# Nanobody variants against Helicobacter pylori beta-lactamase

Target, beta-lactamase from Helicobacter pylori: MAEPNPEELFDLGMLSYNKQDFSKARKYFEKACNLKEGGGCGALGDLYENGEGVEKNSKKAAQFYSKACELKDGRGCGALGRLYYQNGQGVEKNLTKAAHFCSKACDLNDSEGCKNLGSLYYNGEGVKQDSKKAAALFEKACKLGDQEACEMLKELK

Starting nanobody, numbered sequentially along the chain: DVQLVESGGGLVQAGGSLRLSCAASGFTFSNYIMYWGRQAPGKGREWVSGIQADGYTTAYASSVKGRFTISRDNAKNTLYLQMNNLKPEDTALYYCARVDMDSDSYKAYWGQGTQVTVSS

Here is the predicted structure of the unmutated complex.
């Protein structure tokens, strides 16, 4: 009999989350995050962003996403990038930072990060507009399983 | 005493299927969350899939989602893992685990495991 490792704690958190037991999910994610499991930190960010089992707090969400990204969690990087794209979401809007964190997410093979970076290049937001880079990023996101990115790629071709 | 006995492992070709079983005894099986983990040679322990006591709520590791299905039969005190489209990367010792639902302490009991070997 032994304590679960950090990855197992994160996955038990997800099992609790899927049953909507947010109090238990939070406890598992907190332990996983404290043991340097980046997915646990990212999941805590999601709980605070959505007010699930805790009072909604966009500033805390951004802090946990930042910790997740430092721990190489691509979804956490992508979420932080999304917050920098939006206004009044726990950080001051900054399109250059939005592109930076979406790029980090995409380098960590987060499909949504790749898709969002593609959209930033397509529209010239925080980066110089570049439809060829946008198409390449949508293709990567599509190959990573993002169906919306597959549809976006078809519209560009 | 808590006993968890895995079976159903073996040698299988890539693309094939196996169904693992975990026979539980010494506790009220239907009261506990159960999960499958695996350990490949020279690697750390990896979570595979978990299932809530009621048998309806599940979670999967991203590497197995869409290929593996966890289920349980509370009347037979048995946990299952249906593994489809097996890959060489799935080669590991597979074990089932009981999770104690204590908010202050998190403990797991696991069995000896059953070996799955996927040849290319």
């Amino acid at each position: 009999m032994a304590e679960p490792n950090p990855e197992e704690l994160f996955d038990l958190g997800m099992l609790s989350y899927n049953k909507q037991d947010f109090s238990k999910a939070r406890k598992y994610f907190e332990k996983a995050c404290n043991l340097k499991e980046g997915g646990g930190c990212g999941a805590l960010g999601d709980l605070y962003e959505n007010g699930e089992g805790v009072e909604k707090n966009s500033k805390k969400a951004a802090q946990f996403y930042s910790k997740a990204c430092e721990l190489k969690d691509g979804r956490g990087c992508g979420a932080l990038g999304r917050l920098y794209y939006q206004n009044g979401q726990g950080v001051e809007k900054n399109l250059t930072k939005a592109a930076h964190f979406c790029s980090k997410a995409c380098d960590l093979n987060d499909s949504e990060g790749c898709k969002n970076l593609g959209s930033l290049y397509y529209n010239g937001e925080g980066v110089k507009q570049d439809s060829k880079k946008a198409a390449a990023l949508f293709e990567k996101a599509c190959k990573l399983g993002d169906q919306e990115a597959c549809e976006m790629l078809k519209e560009l071709k | 005493d808590v006993q968890l006995v895995e079976s159903g492992g073996g040698l299988v070709q890539a693309g094939g299927s196996l169904r693992l079983s975990c026979a539980a005894s010494g506790f009220t099986f239907s009261n506990y969350i159960m999960y499958w983990g695996r350990q490949a040679p020279g690697k750390g322990r990896e979570w595979v899939s978990g299932i809530q006591a009621d048998g309806y709520t599940t979670a999967y590791a991203s590497s197995v989602k869409g290929r593996f299905t966890i289920s349980r039969d509370n009347a037979k005190n048995t946990l299952y893992l249906q593994m489809n489209n097996l890959k060489p990367e799935d080669t590991a010792l597979y074990y089932c685990a009981r999770v104690d639902m204590d908010s202050d302490s998190y403990k797991a009991y696991w069995g000896q495991g059953t070996q799955v070997t996927v040849s290319s």

All structures and outcomes here were computed, so they are predictions with no measured affinities behind them.

## The CDR loops along the target's helices

The first variant combined Ile51→Tyr in CDR2 with Ser103→Tyr in CDR3. In the starting design, which served as the initial reference, Ile51 grazed target Leu15 and Ser103 just reached target Lys27. The variant ranked lower and was set aside. It could not be placed reliably on the target, so its contacts offered no explanation, though one or both aromatic rings may have been too bulky for these positions.

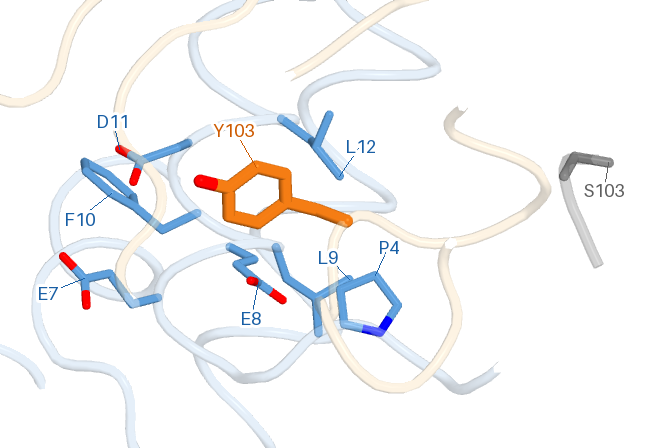
Ser103→Tyr is overlaid on the earlier pose, with the old side chain in gray, the new one in orange and target residues, including Glu8, Asp11 and Leu12, in blue. In every panel, a dashed line is a polar contact in that particular model; the discussion ignores those that don't recur across predictions.

Met101→Asp changed a CDR3 residue that rested against target Lys24. The predicted effect was positive, and this variant became the reference. Asp101 formed a salt bridge with Lys24, while the binder's framework residue Arg45 added packing against target Glu8, already its salt-bridge partner. The gain probably came from giving the positively charged lysine an acidic neighbor, where methionine had offered only nonpolar contact.

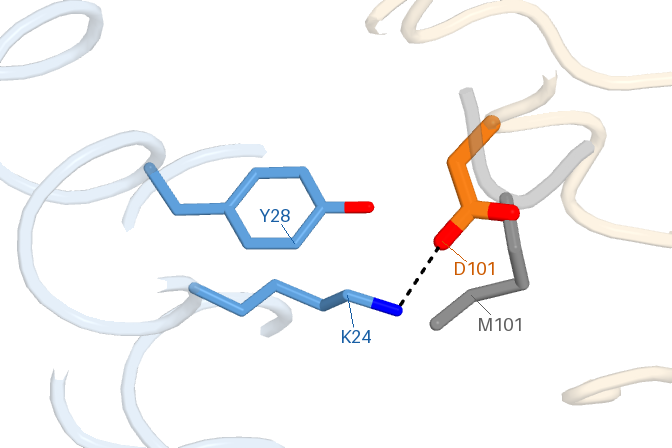
Met101→Asp is shown with target Lys24 and Tyr28.

Ile33→His in CDR1 was paired with Gly50→Leu in CDR2. Both original residues made only marginal contact with target Leu15. The result was a far poorer predicted binder than the reference, and neither replacement was kept. No dependable binding geometry emerged. Histidine may have been too polar beside Leu15, or leucine too large for a place previously held by a residue with no side chain.

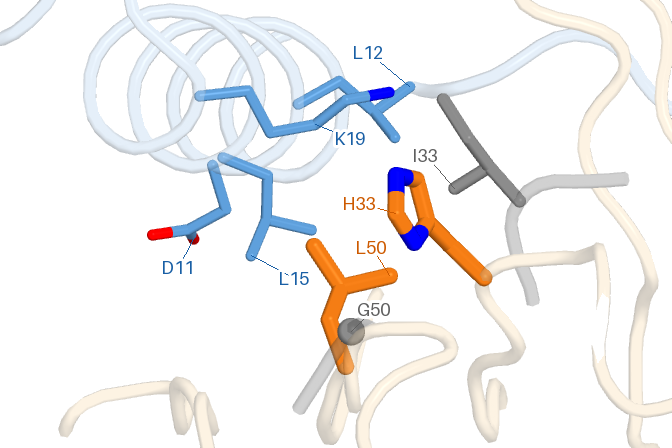
Gly50→Leu and Ile33→His appear with target Asp11, Leu12, Leu15 and Lys19.

## CDR3 and the target's N-terminus

Tyr109→Gly removed the CDR3 side chain that lay against target Met1. This variant ranked far below the reference and was dropped. Its position on the target was uncertain. Glycine leaves nothing to cover the methionine and also makes the backbone more flexible, which could have unsettled the adjacent backbone hydrogen bond between binder Ala108 and target Ala2.

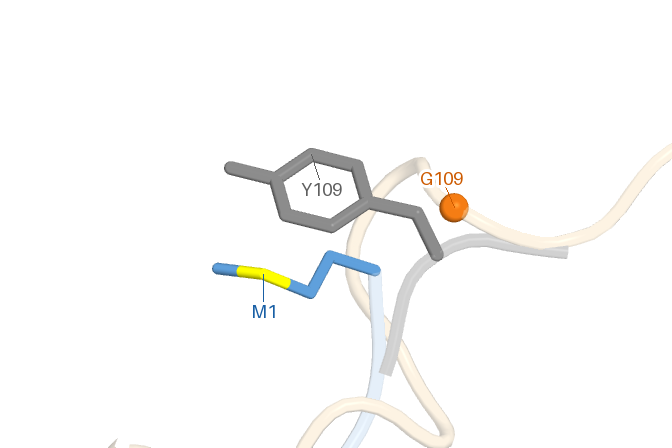
Tyr109→Gly is superimposed on the earlier pose beside target Met1.

In the same loop, Tyr106→Leu and Lys107→Pro were made together. Tyr106 had leaned on target Tyr28 and Lys31, and Lys107 on target Met1. The predicted effect was strongly negative, leaving the reference unchanged. With no trustworthy model of the complex, two explanations remained plausible. Leucine may have lacked the reach and flat surface of the tyrosine ring, or proline may have bent the stretch of backbone that ran along the target's N-terminus.

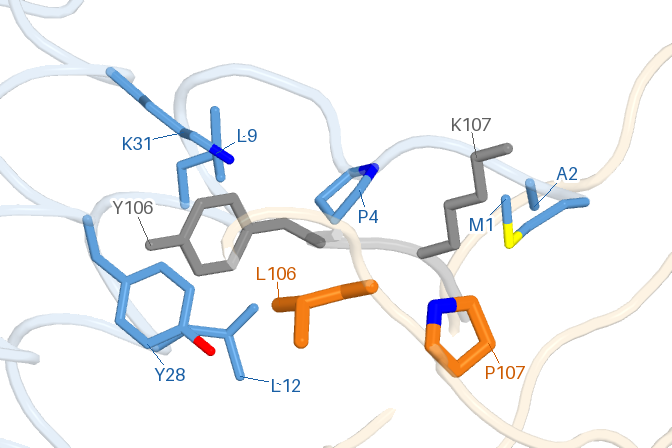
Tyr106→Leu and Lys107→Pro are drawn with target residues including Met1, Ala2, Tyr28 and Lys31.

Tyr109→Leu exchanged the aromatic ring against target Met1 for a branched aliphatic side chain. The variant was a better predicted binder and took over as the reference, now carrying Asp101 and Leu109. Leucine kept the contact with Met1, although binder Arg45 lost its extra packing against target Glu8. Together with the glycine result, this suggested that position 109 needed a hydrophobic side chain but not a ring. The contacts did not explain why leucine outranked tyrosine.

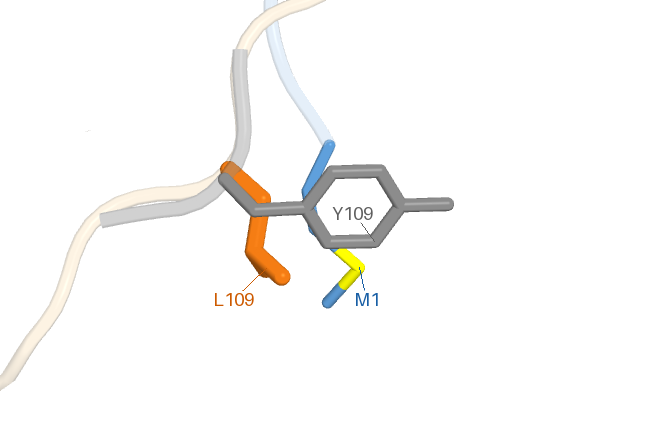
Tyr109→Leu is shown next to target Met1.

## CDR2 and CDR3 across the binding face

Two neighboring CDR2 residues changed in the variant with Ile51→Val and Gln52→Asp. Ile51 only brushed target Leu15, whereas Gln52 sat against both Leu15 and Lys19. The pair ranked much lower and was not carried forward. The prediction did not settle on a clear complex. An acid near Lys19 might look attractive, but aspartate is shorter than glutamine and may have put its charge against the nonpolar Leu15 instead. A cost from the smaller valine could not be excluded.

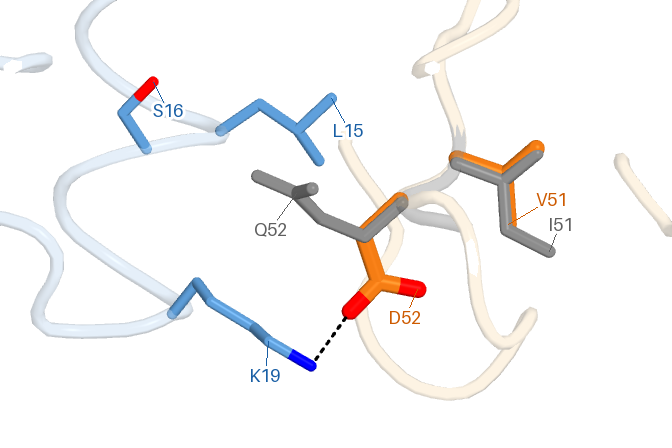
Gln52→Asp and Ile51→Val appear with target Leu15, Ser16 and Lys19.

Ile51→Phe was tested alongside Ala108→Val. Ile51 had its glancing contact with target Leu15, and Ala108 in CDR3 shared a backbone-to-backbone hydrogen bond with target Ala2. This combination had a large negative predicted effect, so the reference stood. The binding mode was left unresolved. Valine branches close to the backbone and might have disturbed the hydrogen bond, while phenylalanine might have crowded CDR2. All three variants that altered Ile51 had ranked lower, but each also carried a second replacement.

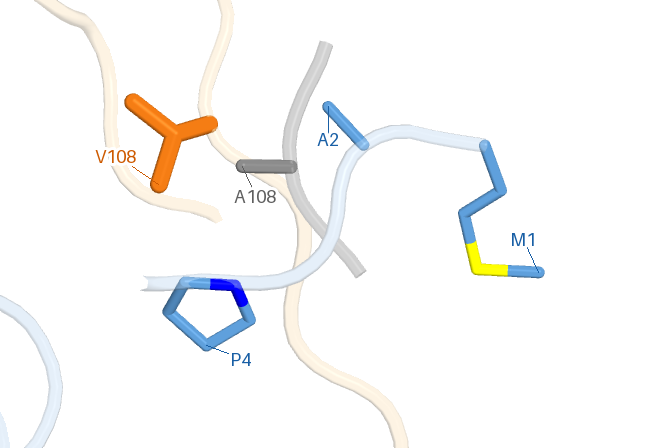
Ala108→Val is shown with target Met1, Ala2 and Pro4.

Another variant joined Gly50→Ser to Asp101→Phe. Gly50 lay at the edge of contact with target Leu15. In the current reference, Asp101 nestled against target Lys24 and Tyr28, making a salt bridge to the first and a hydrogen bond to the second. The variant fell far down the ranking and was discarded. No reliable placement was found for it. Phenylalanine can make neither of those polar bonds, which was a likely cost, although the added side chain at position 50 may also have contributed.

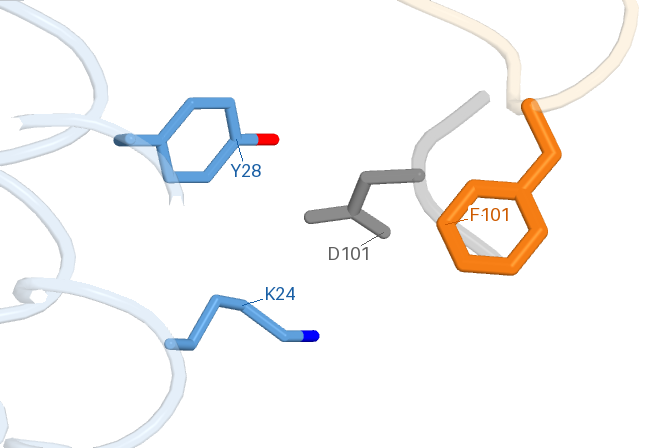
Asp101→Phe is laid onto the earlier pose with target Lys24 and Tyr28.

Gln52→Trp came with Ser103→Glu. Gln52 contacted target Leu15 and Lys19, while Ser103 had no consistent partner on the target in this reference. The variant ranked higher and became the new reference, adding both replacements to Asp101 and Leu109. Trp52 retained the contacts with Leu15 and Lys19 and extended to target Ser16, Asp21 and Lys24. In the binder's framework, Arg45 regained its packing against target Glu8, and Tyr95 formed a hydrogen bond to the same residue.

The broad indole ring plausibly helped by covering the leucine and the aliphatic parts of the two lysines. Glu103 made no lasting contact with the target, but its charge could have acted indirectly, and neither replacement was tested alone.

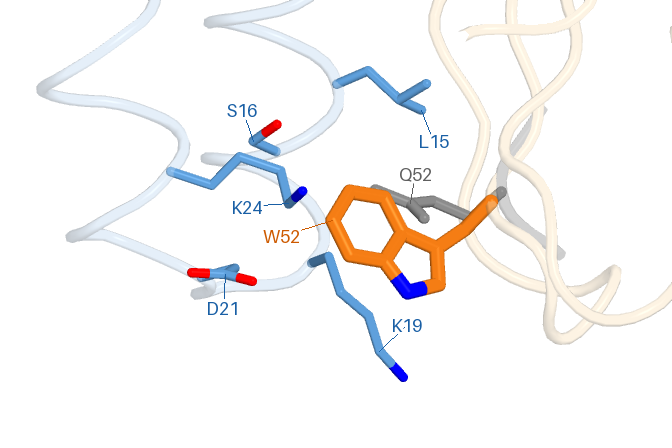
Gln52→Trp is drawn with target Leu15, Ser16, Lys19, Asp21 and Lys24.

Ala108→Ser added a hydroxyl group to the CDR3 residue whose backbone bonded to that of target Ala2. This made a much poorer predicted binder, and alanine was retained. The modelled complex was too uncertain to show what had changed. Serine can form the same backbone bond, so the penalty presumably arose from the side chain. A snug, nonpolar space with room for only a methyl group would fit both this result and the earlier variant containing Val108.

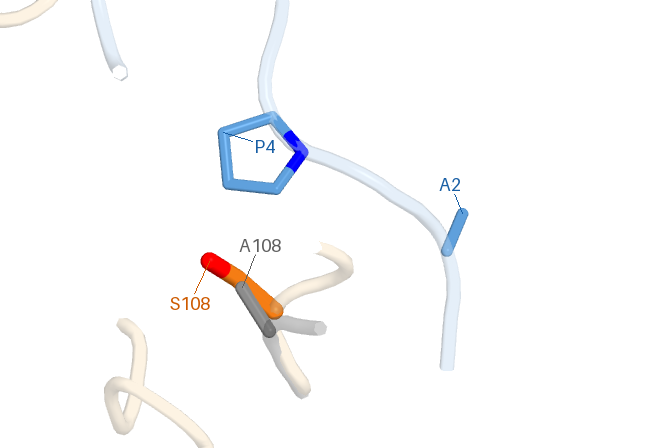
Ala108→Ser is overlaid on the earlier pose with target Ala2 and Pro4.

## CDR1 and CDR2 around target Leu12, Leu15 and Lys19

Trp52→Glu and Thr57→Ile were introduced together in CDR2. Trp52 had covered the target patch running from Leu15 to Lys24, and Thr57 had touched target Asn18 and Lys19. The predicted effect was sharply negative, and both replacements were dropped. No convincing arrangement of the two proteins resulted. Any attraction between glutamate and the nearby lysines may have been too little to replace the ring's surface, and isoleucine may have been a poor match for the polar Asn18.

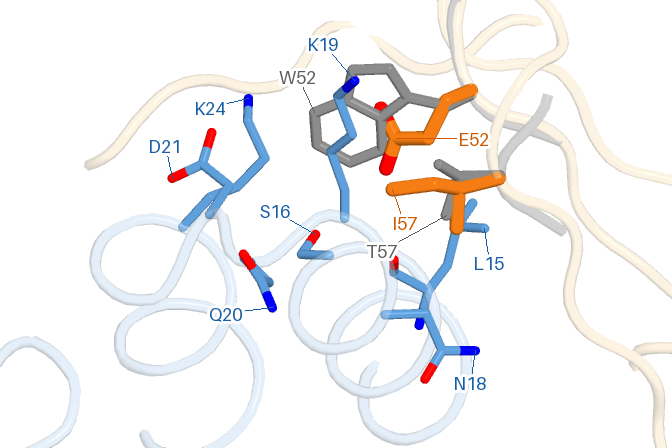
Trp52→Glu and Thr57→Ile are superimposed on the earlier pose with target residues including Leu15, Asn18, Lys19 and Lys24.

Gly50→Ala was combined with Trp52→Met. Gly50 scarcely reached target Leu15, which formed part of the wider patch under Trp52. The variant ranked far lower, and the reference was kept. Its contacts could not be read with confidence. Methionine is hydrophobic but narrow and flexible, so it may not have matched the coverage of tryptophan. Alternatively, even a methyl group may have been too much at position 50, where leucine and serine had also appeared in low-ranking pairs.

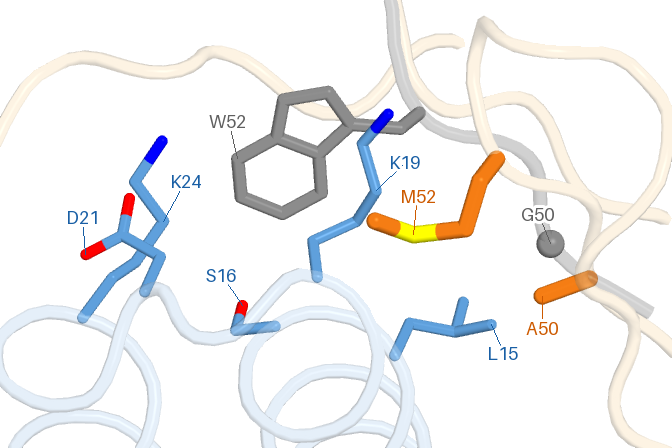
Trp52→Met and Gly50→Ala appear with target Leu15, Ser16, Lys19, Asp21 and Lys24.

Tyr35→Arg replaced the CDR1 ring that rested on target Leu12. The change gave a far poorer predicted binder and was not adopted. The nanobody no longer had a well-defined position on the target. A flexible, charged side chain was probably a poor substitute for an aromatic face against leucine, since burying a charge beside a nonpolar surface is costly.

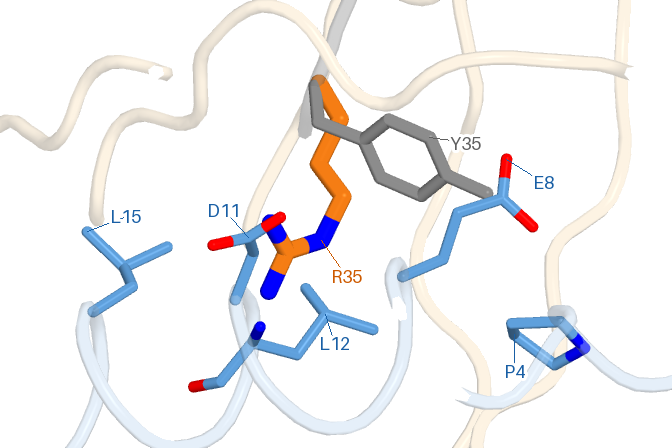
Tyr35→Arg is laid onto the earlier pose with target residues including Glu8, Asp11, Leu12 and Leu15.

Trp52→Asp, made on its own, put a short acid in place of the ring that contacted target Leu15, Ser16, Lys19, Asp21 and Lys24. It ranked far below the reference, which stayed as it was. Although no credible complex was obtained, this single replacement showed that position 52 mattered to the prediction in its own right. Aspartate probably gave up most of the packing and may have been repelled by target Asp21. Every variant with an acid here had ranked much lower, despite the two nearby lysines.

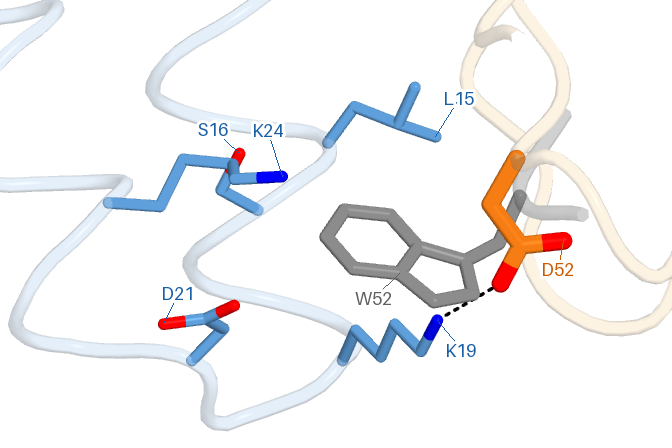
Trp52→Asp is shown with target Leu15, Ser16, Lys19, Asp21 and Lys24.

## The interface as a whole

The best design overall carried Gln52→Trp, Met101→Asp, Ser103→Glu and Tyr109→Leu. It ranked far higher than the starting nanobody, and its interface was predicted with moderate confidence.

Best design: DVQLVESGGGLVQAGGSLRLSCAASGFTFSNYIMYWGRQAPGKGREWVSGIWADGYTTAYASSVKGRFTISRDNAKNTLYLQMNNLKPEDTALYYCARVDDDEDSYKALWGQGTQVTVSS

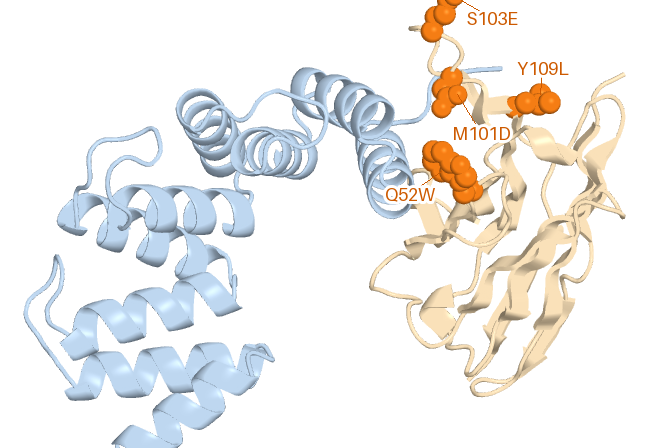
The whole final complex is shown with the target in pale blue, the binder in pale orange and the side chains that differ from the start as orange spheres.

Along the target's helices, the predictions favored aromatic surfaces over the leucines, with binder Tyr35 on Leu12 and Trp52 across the patch around Leu15. They also favored an acid at binder position 101, bonded to target Lys24 and Tyr28. At the target's N-terminus, they preferred a small alanine at binder position 108, backbone-paired with Ala2, and a hydrophobic leucine at 109 against Met1.

Other modelled contacts were never probed individually. Binder Tyr106 lay against target Tyr28 and Lys31, binder Asp54 formed a salt bridge with target Lys19, and framework residues Arg45, Trp47 and Tyr95 gathered around target Glu8.

The clearest things to avoid, by these predictions, were aspartate at binder position 52, arginine at 35, serine at 108 and glycine at 109. Keeping Gly50 and Ile51, and leaving proline out of position 107, also looked prudent, though that evidence came only from paired replacements.